# Shaping a minibinder against the toxin Doc, mutation by mutation

The surface of Doc that this binder covers is built mostly from helices, with a few loop residues alongside, and it mixes charged, polar and hydrophobic side chains. The target is a toxin from a bacterium of the Terrabacteria group, and the binder is a helical miniprotein of 83 residues.

Target sequence: MIYLTLDELVHVAERTLGGKVEVRDYGLLEAAVARPRASVFGGDAYPDLKAKTAALLHSLARNHALVDGNKRLALAATIAFLGVNGRRLTFSNDEAYDFIIAVATGDLDDVAAIAARIRDSIEPR

Starting binder: HEGLTKEERERRVARFNARDADSYMDGAERLLAEAEEEEDEEDEEARERRLFYLSVAANFVDEDEERQERLRALRRRFRRFFR

Co-folded model of the target and the binder:
């Protein structure tokens, strides 16, 4: 399992937003990038790639770490995290956009449900 | 704690996602061509979707000069809609 670092997440944000990254709260970025590693009573809180990806995505889409561009970062970081772990999304561009909007608005709020949607929409690279 | 230089991290991320960059640039180009052809008042959500695709593509474009040039050209077309 390869995890994104805070520096890598900031790099993703910079590339995604064209260098204009206004961070409201770096602690929220750090919390989001750390979430896939979270443990509960010494066990992995998110046991597999789809659950870890869902946790990262949920945090970035919902926690408002940036002044602007949180949804774009959330998708870009999701693709990057899957990519470094040998997977890619099979969503069309429109499906990916709609998926991110659903997470950001809370229409798709449950991390387990987000993970299930990711499971059905990834393939080996 | 350290490991990779900034350049090595950039290359690693881009290397795994170049196909995704092409796909999102294709989507952005399609939507830009549609907007340019219609010449109607622009729907803000359609504008946001185009920006979304270009932004994601920008993250995954690799060091290939042709992809870099394509991304720059698409960004210039996008900016013309906004001055």
């Amino acid at each position: 399992m390869i995890y994104l670092t805070l520096d890598e997440l900031v790099h993703v944000a910079e590339r995604t937003l064209g260098g204009k990254v206004e961070v409201r709260d770096y602690g929220l970025l750090e919390a989001a990038v750390a979430r896939p590693r979270a443990s509960v009573f010494g066990g992995d809180a998110y046991p597999d790639l789809k659950a870890k990806t869902a946790a990262l995505l949920h945090s970035l889409a919902r926690n408002h770490a940036l002044v602007d561009g949180n949804k774009r970062l959330a998708l870009a970081a999701t693709i990057a995290f899957l990519g470094v772990n040998g997977r890619r999304l099979t969503f069309s561009n429109d499906e990916a956009y709609d998926f991110i909007i659903a997470v950001a608005t809370g229409d798709l709020d449950d991390v387990a449900a987000i993970a299930a949607r990711i499971r059905d929409s990834i393939e080996p690279r | 704690h350290e490991g990779l230089t900034k350049e090595e991290r950039e290359r690693r991320v881009a290397r795994f996602n170049a196909r995704d960059a092409d796909s999102y640039m294709d989507g952005a180009e399609r939507l830009l061509a549609e907007a340019e052809e219609e010449e109607d008042e622009e729907d803000e959500e359609a504008r946001e979707r185009r920006l979304f695709y270009l932004s994601v593509a920008a993250n995954f474009v690799d060091e290939d000069e042709e992809r870099q040039e394509r991304l720059r050209a698409l960004r210039r077309r996008f900016r013309r809609f906004f001055r």

Every structure and outcome here is computed, and only experiments could confirm them. Mutations are always in the binder, and each mutant is built from and compared with the current lead, the best design up to that point.

## E10Y and N59A

What happens when E10 in helix 1 becomes tyrosine and N59 in helix 2 becomes alanine? Neither has contacts to describe, because the starting binder cannot be placed reliably on Doc.

The mutant ranks far better and becomes the current lead. It takes up a defined position, with Y10 against the target's H11 and R15, while A59 touches Doc's T16 and makes a backbone hydrogen bond with R15. The ring may supply useful surface and the alanine may allow a closer approach, but their effects cannot be separated.

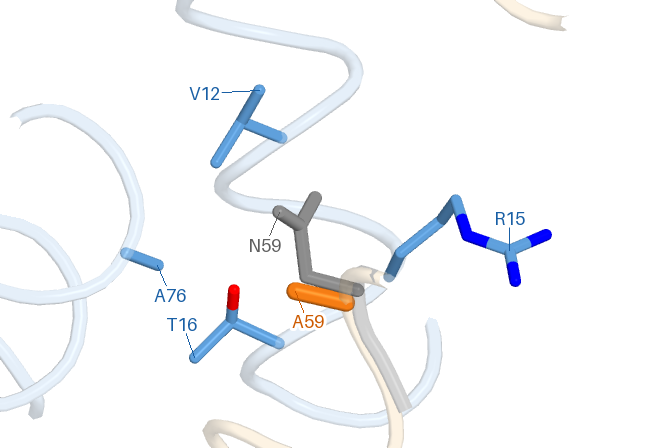
N59A, with the old side chain in gray, the new one in orange, and Doc's V12, R15, T16 and A76 in blue. Dashes in these pictures mark polar contacts in a single prediction; a bond that most other predictions lack is treated as absent in the text.

## N17D and Y24R

How does helix 1 respond to added charges? N17 lies against the target's I79, and Y24 against its L75 and N93.

Predicted affinity falls sharply. D17 forms a salt bridge with Doc's R88, but R24 only grazes the surface, and the binder's S23 and R30 lose their links to the target's N93 and D94. Charged residues probably cover Doc's hydrophobic L75 and I79 poorly, though either mutation could be responsible.

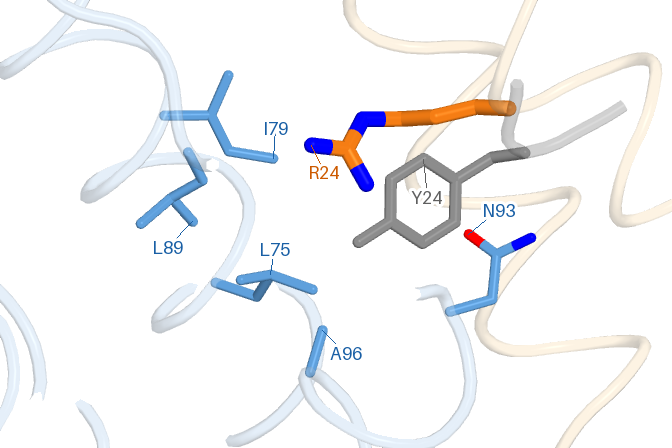
Y24R beside Doc's L75, I79, L89, N93 and A96.

## S55I and A59N

What does isoleucine at 55 do alongside a return to asparagine at 59? Both S55 and A59 touch the target's T16, and they hydrogen-bond with its R72 and R15, respectively.

This pair scores far below the current lead, and the binder no longer has a dependable placement. The start also carries N59 and has the same problem, which suggests a need for a small residue there, although the loss of the serine hydroxyl may contribute.

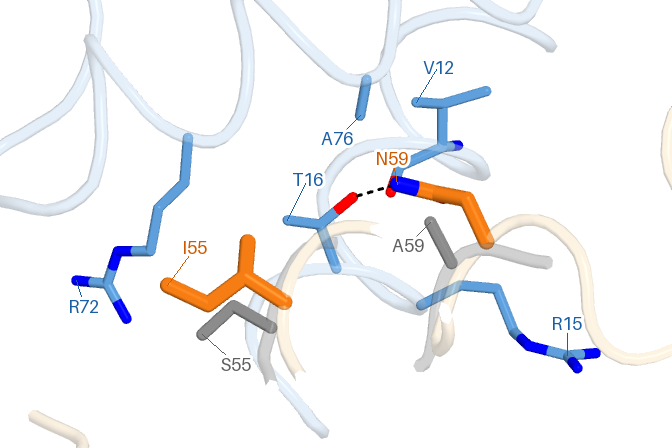
A59N and S55I with Doc's V12, R15, T16, R72 and A76.

## K6I and L51I

What if isoleucine replaces both K6, which forms a salt bridge with Doc's D7, and L51, which leans on its R72?

The ranking hardly moves, and the current lead stays. I6 touches the target's D7 and H11, I51 only brushes R72, and the binder's E7 gains polar contacts with Doc's H11 and R15. Gains may offset losses, or the original contacts may matter little.

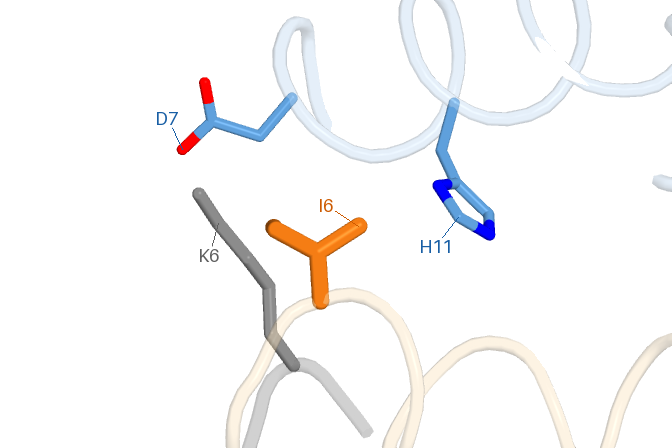
K6I near Doc's D7 and H11.

## R49N and S55H

How do asparagine at 49 and histidine at 55 compare with the residues they replace? R49 pairs with the target's acidic D94 and D98 and rests on its Y97, while S55 meets Doc's T16 and R72.

The calculation disfavors this mutant. H55 keeps the serine's partners, and N49 hydrogen-bonds to Y97, but the salt bridges disappear. Removing a positive charge from an acidic patch is a likely cost, though the bulkier histidine may share the blame.

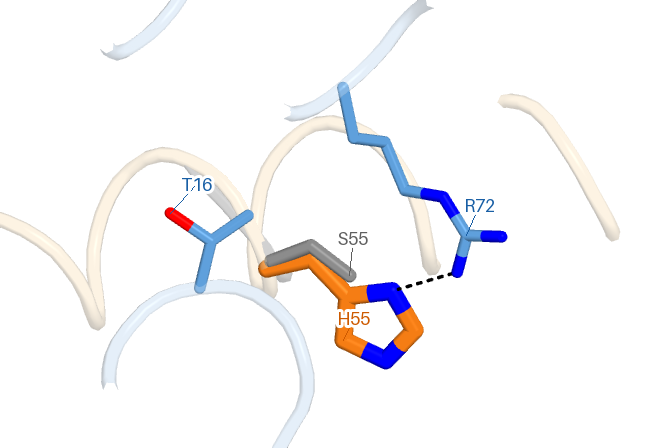
S55H with Doc's T16 and R72.

## Y10D and D20W

What comes of trading a ring for an acid at 10, and an acid for a ring at 20? Y10 contacts the target's H11 and R15, and D20 its I79.

The mutant ranks far worse. D10 sits close to the like charge of Doc's E8, and W20 spreads over the target's I79, R88 and L89. The whole binder shifts, losing contacts made by its N17, S23 and Y24. Repulsion, added bulk or both could displace helix 1.

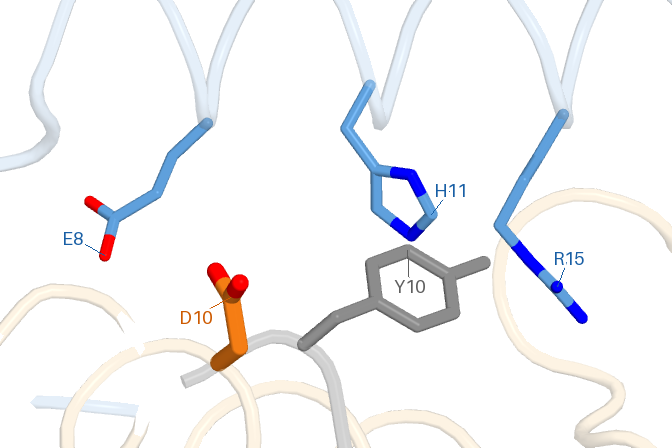
Y10D among Doc's E8, H11 and R15.

## R30I

What is the effect of replacing R30, a salt-bridge partner of the target's D94, with isoleucine?

Predicted affinity falls. I30 finds no lasting contact with Doc, and the binder's E48 loses its hydrogen bond to the target's Y97. Arginine's reach and charge appear useful here, and a short hydrophobic side chain offers neither.

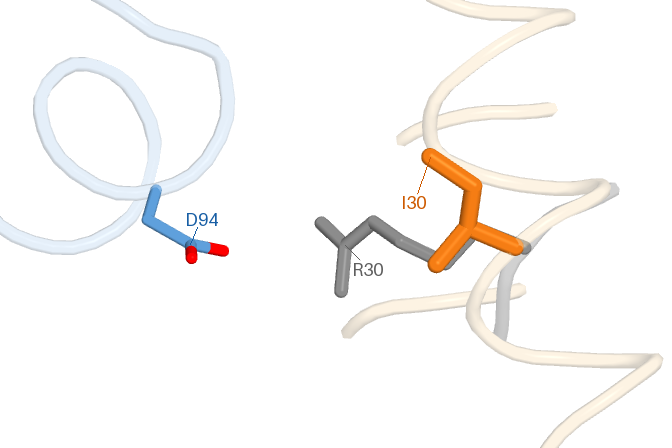
R30I and Doc's D94.

## F16I

How does isoleucine fare in place of F16, whose ring lies against the target's R125?

The calculation strongly favors it, making this mutant the current lead. I16 nestles against Doc's G83, V84 and R125 and adds a backbone hydrogen bond with R125. Elsewhere, the binder's D20 gains a salt bridge to the target's R88, and Y10 exchanges contact with Doc's R15 for D7. The smaller, branched side chain probably lets helix 1 seat more snugly.

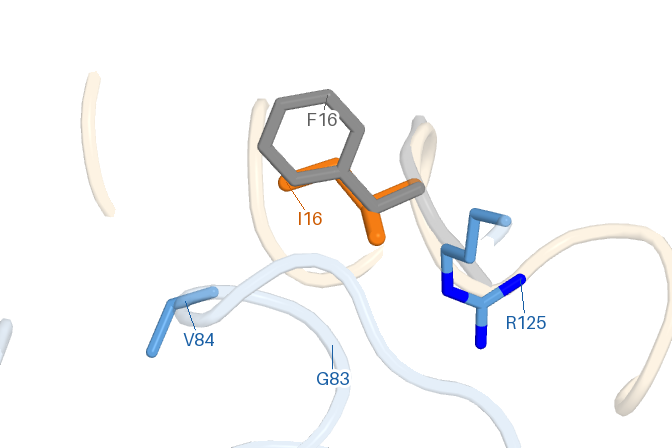
F16I beside Doc's G83, V84 and R125.

## S55Y and A58E

What happens when two small residues in helix 2 grow? S55 touches the target's T16 and hydrogen-bonds to its R72, while A58 makes a backbone hydrogen bond with Doc's R15.

The result scores below the current lead. E58 preserves the backbone bond, but Y55 merely rests against R72, without the hydrogen bond or the T16 contact. Tyrosine may be too large for this spot, although the glutamate's effect is not isolated.

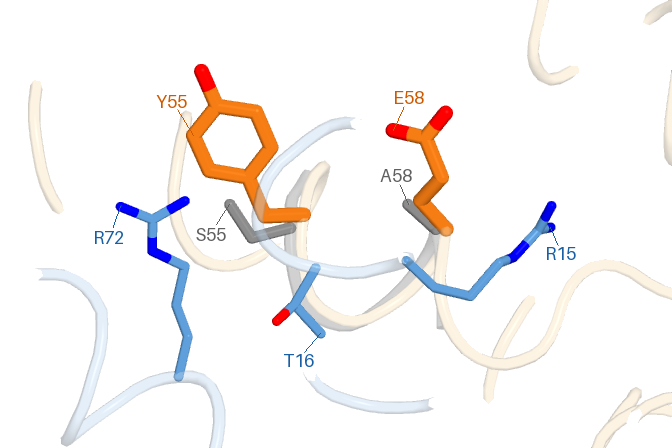
S55Y and A58E with Doc's R15, T16 and R72.

## F60Y

How much difference does a hydroxyl make? The ring of F60 sits on the target's A76, I79 and A80.

Predicted affinity drops steeply. Y60 keeps those neighbors and even hydrogen-bonds to the backbone of A76 and A80, so the contacts alone do not explain the result. One possibility is that burying a hydroxyl in this nonpolar patch costs more in lost hydration than the new bonds repay.

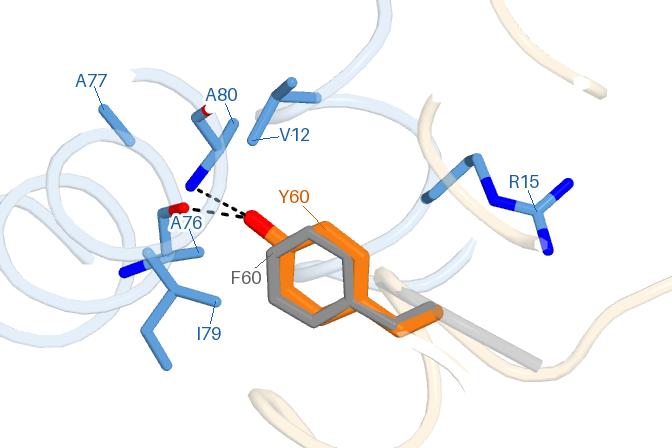
F60Y among Doc's V12, R15, A76, A77, I79 and A80.

## R19D

What does reversing the charge do at R19, which has no consistent contact with Doc?

The mutant scores about level with the current lead and is not carried forward. D19 does form salt bridges with the target's R88 and R125. Such pairs may add little where water competes for the charges.

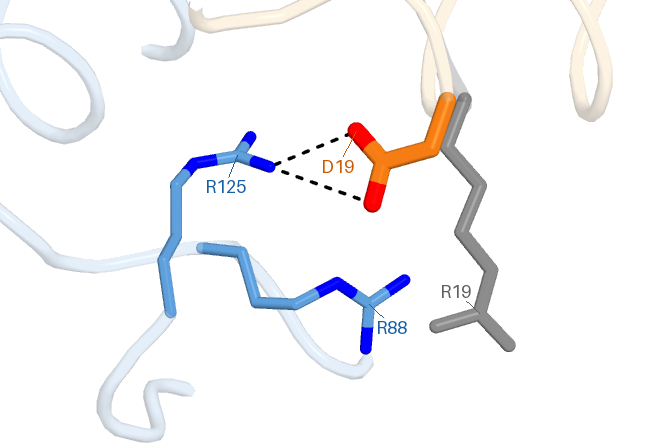
R19D with Doc's R88 and R125.

## D20N and L51A

What if D20 loses its charge while L51 is trimmed to alanine? D20 touches the target's I79 and pairs with its R88 and R125, and L51 lies along Doc's R72.

The calculation strongly disfavors the combination. N20 still meets I79 but has no salt bridges, A51 scarcely reaches R72, and the binder's Y10 moves off Doc's D7 and E8. Since an earlier mutant tolerates looser contact at 51, the lost charge is the likelier cause, though it is not tested alone.

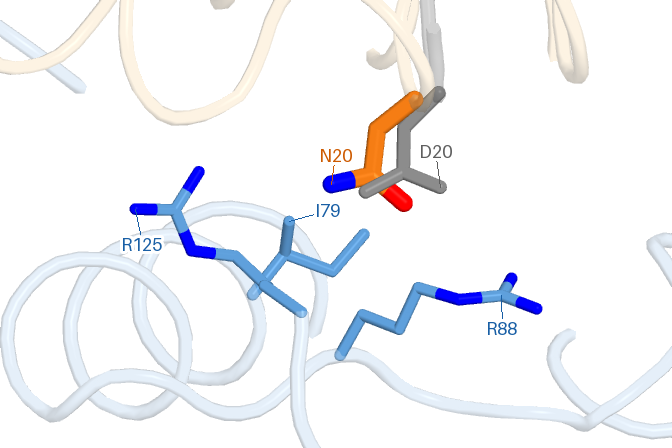
D20N near Doc's I79, R88 and R125.

## L51W and V56W

How does helix 2 take a pair of tryptophans? L51 contacts the target's R72, and V56 its L75.

This mutant ranks worse. W51 stays on R72, while W56 reaches across Doc's R72, L75, A76, A96, Y97 and I100. Meanwhile the binder's Y24 and F52 both lose touch with L75, suggesting that the extra bulk displaces existing packing.

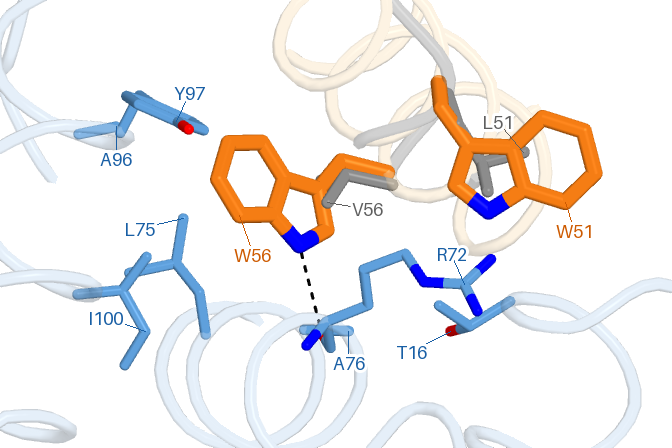
V56W and L51W with Doc's T16, R72, L75, A76, A96, Y97 and I100.

## V13I and R50I

What follows from placing isoleucine at 13 and 50? V13 touches the target's A80, and R50 has no regular partner on Doc.

Predicted affinity rises, and both mutations join the current lead. I13 lies against the target's E8, while I50 remains out of contact. Doc's D7 gains a salt bridge from the binder's R9 and a hydrogen bond from Y10, but loses its pairing with K6. A small adjustment of helix 1 could explain the gain, though an indirect effect of I50 is also possible.

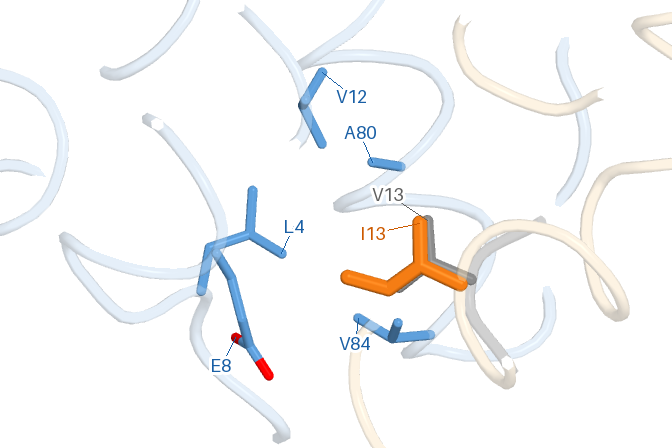
V13I among Doc's L4, E8, V12, A80 and V84.

## F52M

Does the ring matter at 52, where phenylalanine contacts the target's K71, R72, L75 and Y97?

With methionine, predicted affinity is essentially unchanged, so the current lead keeps F52. M52 reaches the same residues, which suggests that a sizable hydrophobic side chain is enough.

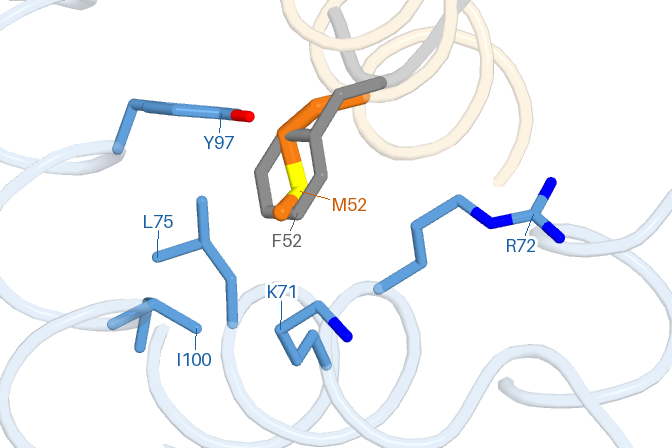
F52M beside Doc's K71, R72, L75, Y97 and I100.

## N17L and F52E

What if 17 turns hydrophobic and 52 turns acidic? N17 now touches Doc's I79 and hydrogen-bonds to its R125, while F52 occupies the patch around the target's L75 and Y97.

The mutant scores far below the current lead. L17 contacts Doc's I79 and A80 but lacks the hydrogen bond, and E52 loses the target's K71 while remaining against R72, L75 and Y97. Both the missing bond and a charge beside nonpolar groups are plausible penalties.

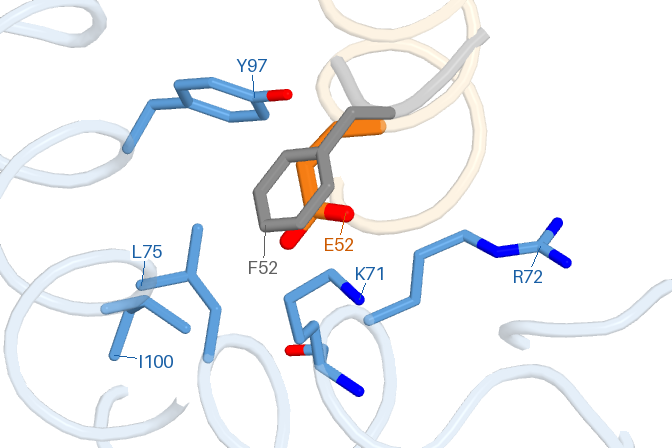
F52E beside Doc's K71, R72, L75, Y97 and I100.

## R12Y and N17I

How do tyrosine at 12 and isoleucine at 17 perform together? R12 only skims the target's I2 and V84, whereas N17 engages its I79 and R125.

They rank far worse. Y12 makes no persistent contact, and I17 touches Doc's A80, G83 and R125 without a hydrogen bond. Every mutant that replaces N17 fares badly, pointing to a role for its small, neutral amide, but each also carries a second mutation.

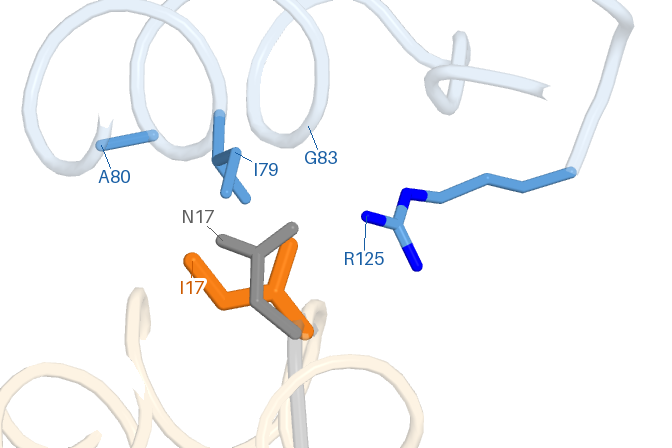
N17I with Doc's I79, A80, G83 and R125.

## The design with E10Y, V13I, F16I, R50I and N59A

The best design overall carries these five mutations and ranks far better than the start, with a confidently predicted interface. Only F16I shows its benefit in isolation.

Final binder: HEGLTKEERYRRIARINARDADSYMDGAERLLAEAEEEEDEEDEEARERILFYLSVAAAFVDEDEERQERLRALRRRFRRFFR

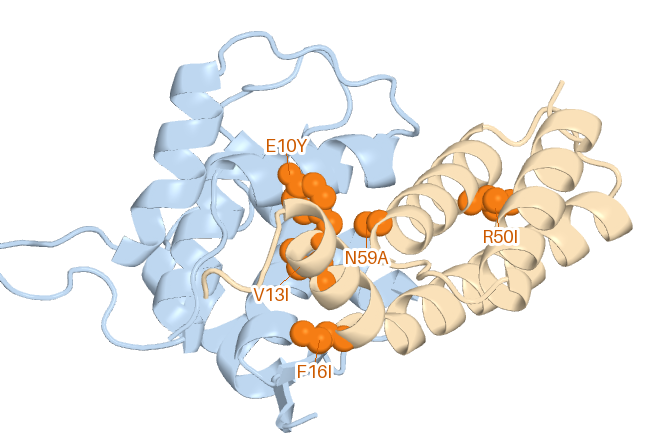
The whole final complex, with Doc in pale blue, the binder in pale orange and the side chains that differ from the start as orange spheres.

## What Doc wants from a binder

The predictions favor well-fitted hydrophobic side chains at the center: phenylalanine at 60 on Doc's A76, I79 and A80, and isoleucine at 16 against its G83 and V84. Around the target's L75, they favor the binder's Y24 and V56, with phenylalanine or methionine at 52. Small residues at 55 and 59, serine and alanine, appear to suit the approach to Doc's T16.

Around that center, the favored designs match the target's polar groups. The binder's R9 and Y10 meet Doc's D7 and E8, its N17 and D20 engage R125, and its S23 and Y53 hydrogen-bond with N93. Arginine is preferred at 30, and probably at 49, near the acidic patch formed by the target's D94 and D98.

The calculations argue against a hydroxyl on the ring at 60. With less certainty, because the mutations come in pairs, they also disfavor acids at 10 and 52, arginine at 24, bulk at 55, 56 and 59, and replacing N17 or D20. Extra contacts alone do not reliably raise predicted affinity, so a side chain's size and polarity should match the patch it covers.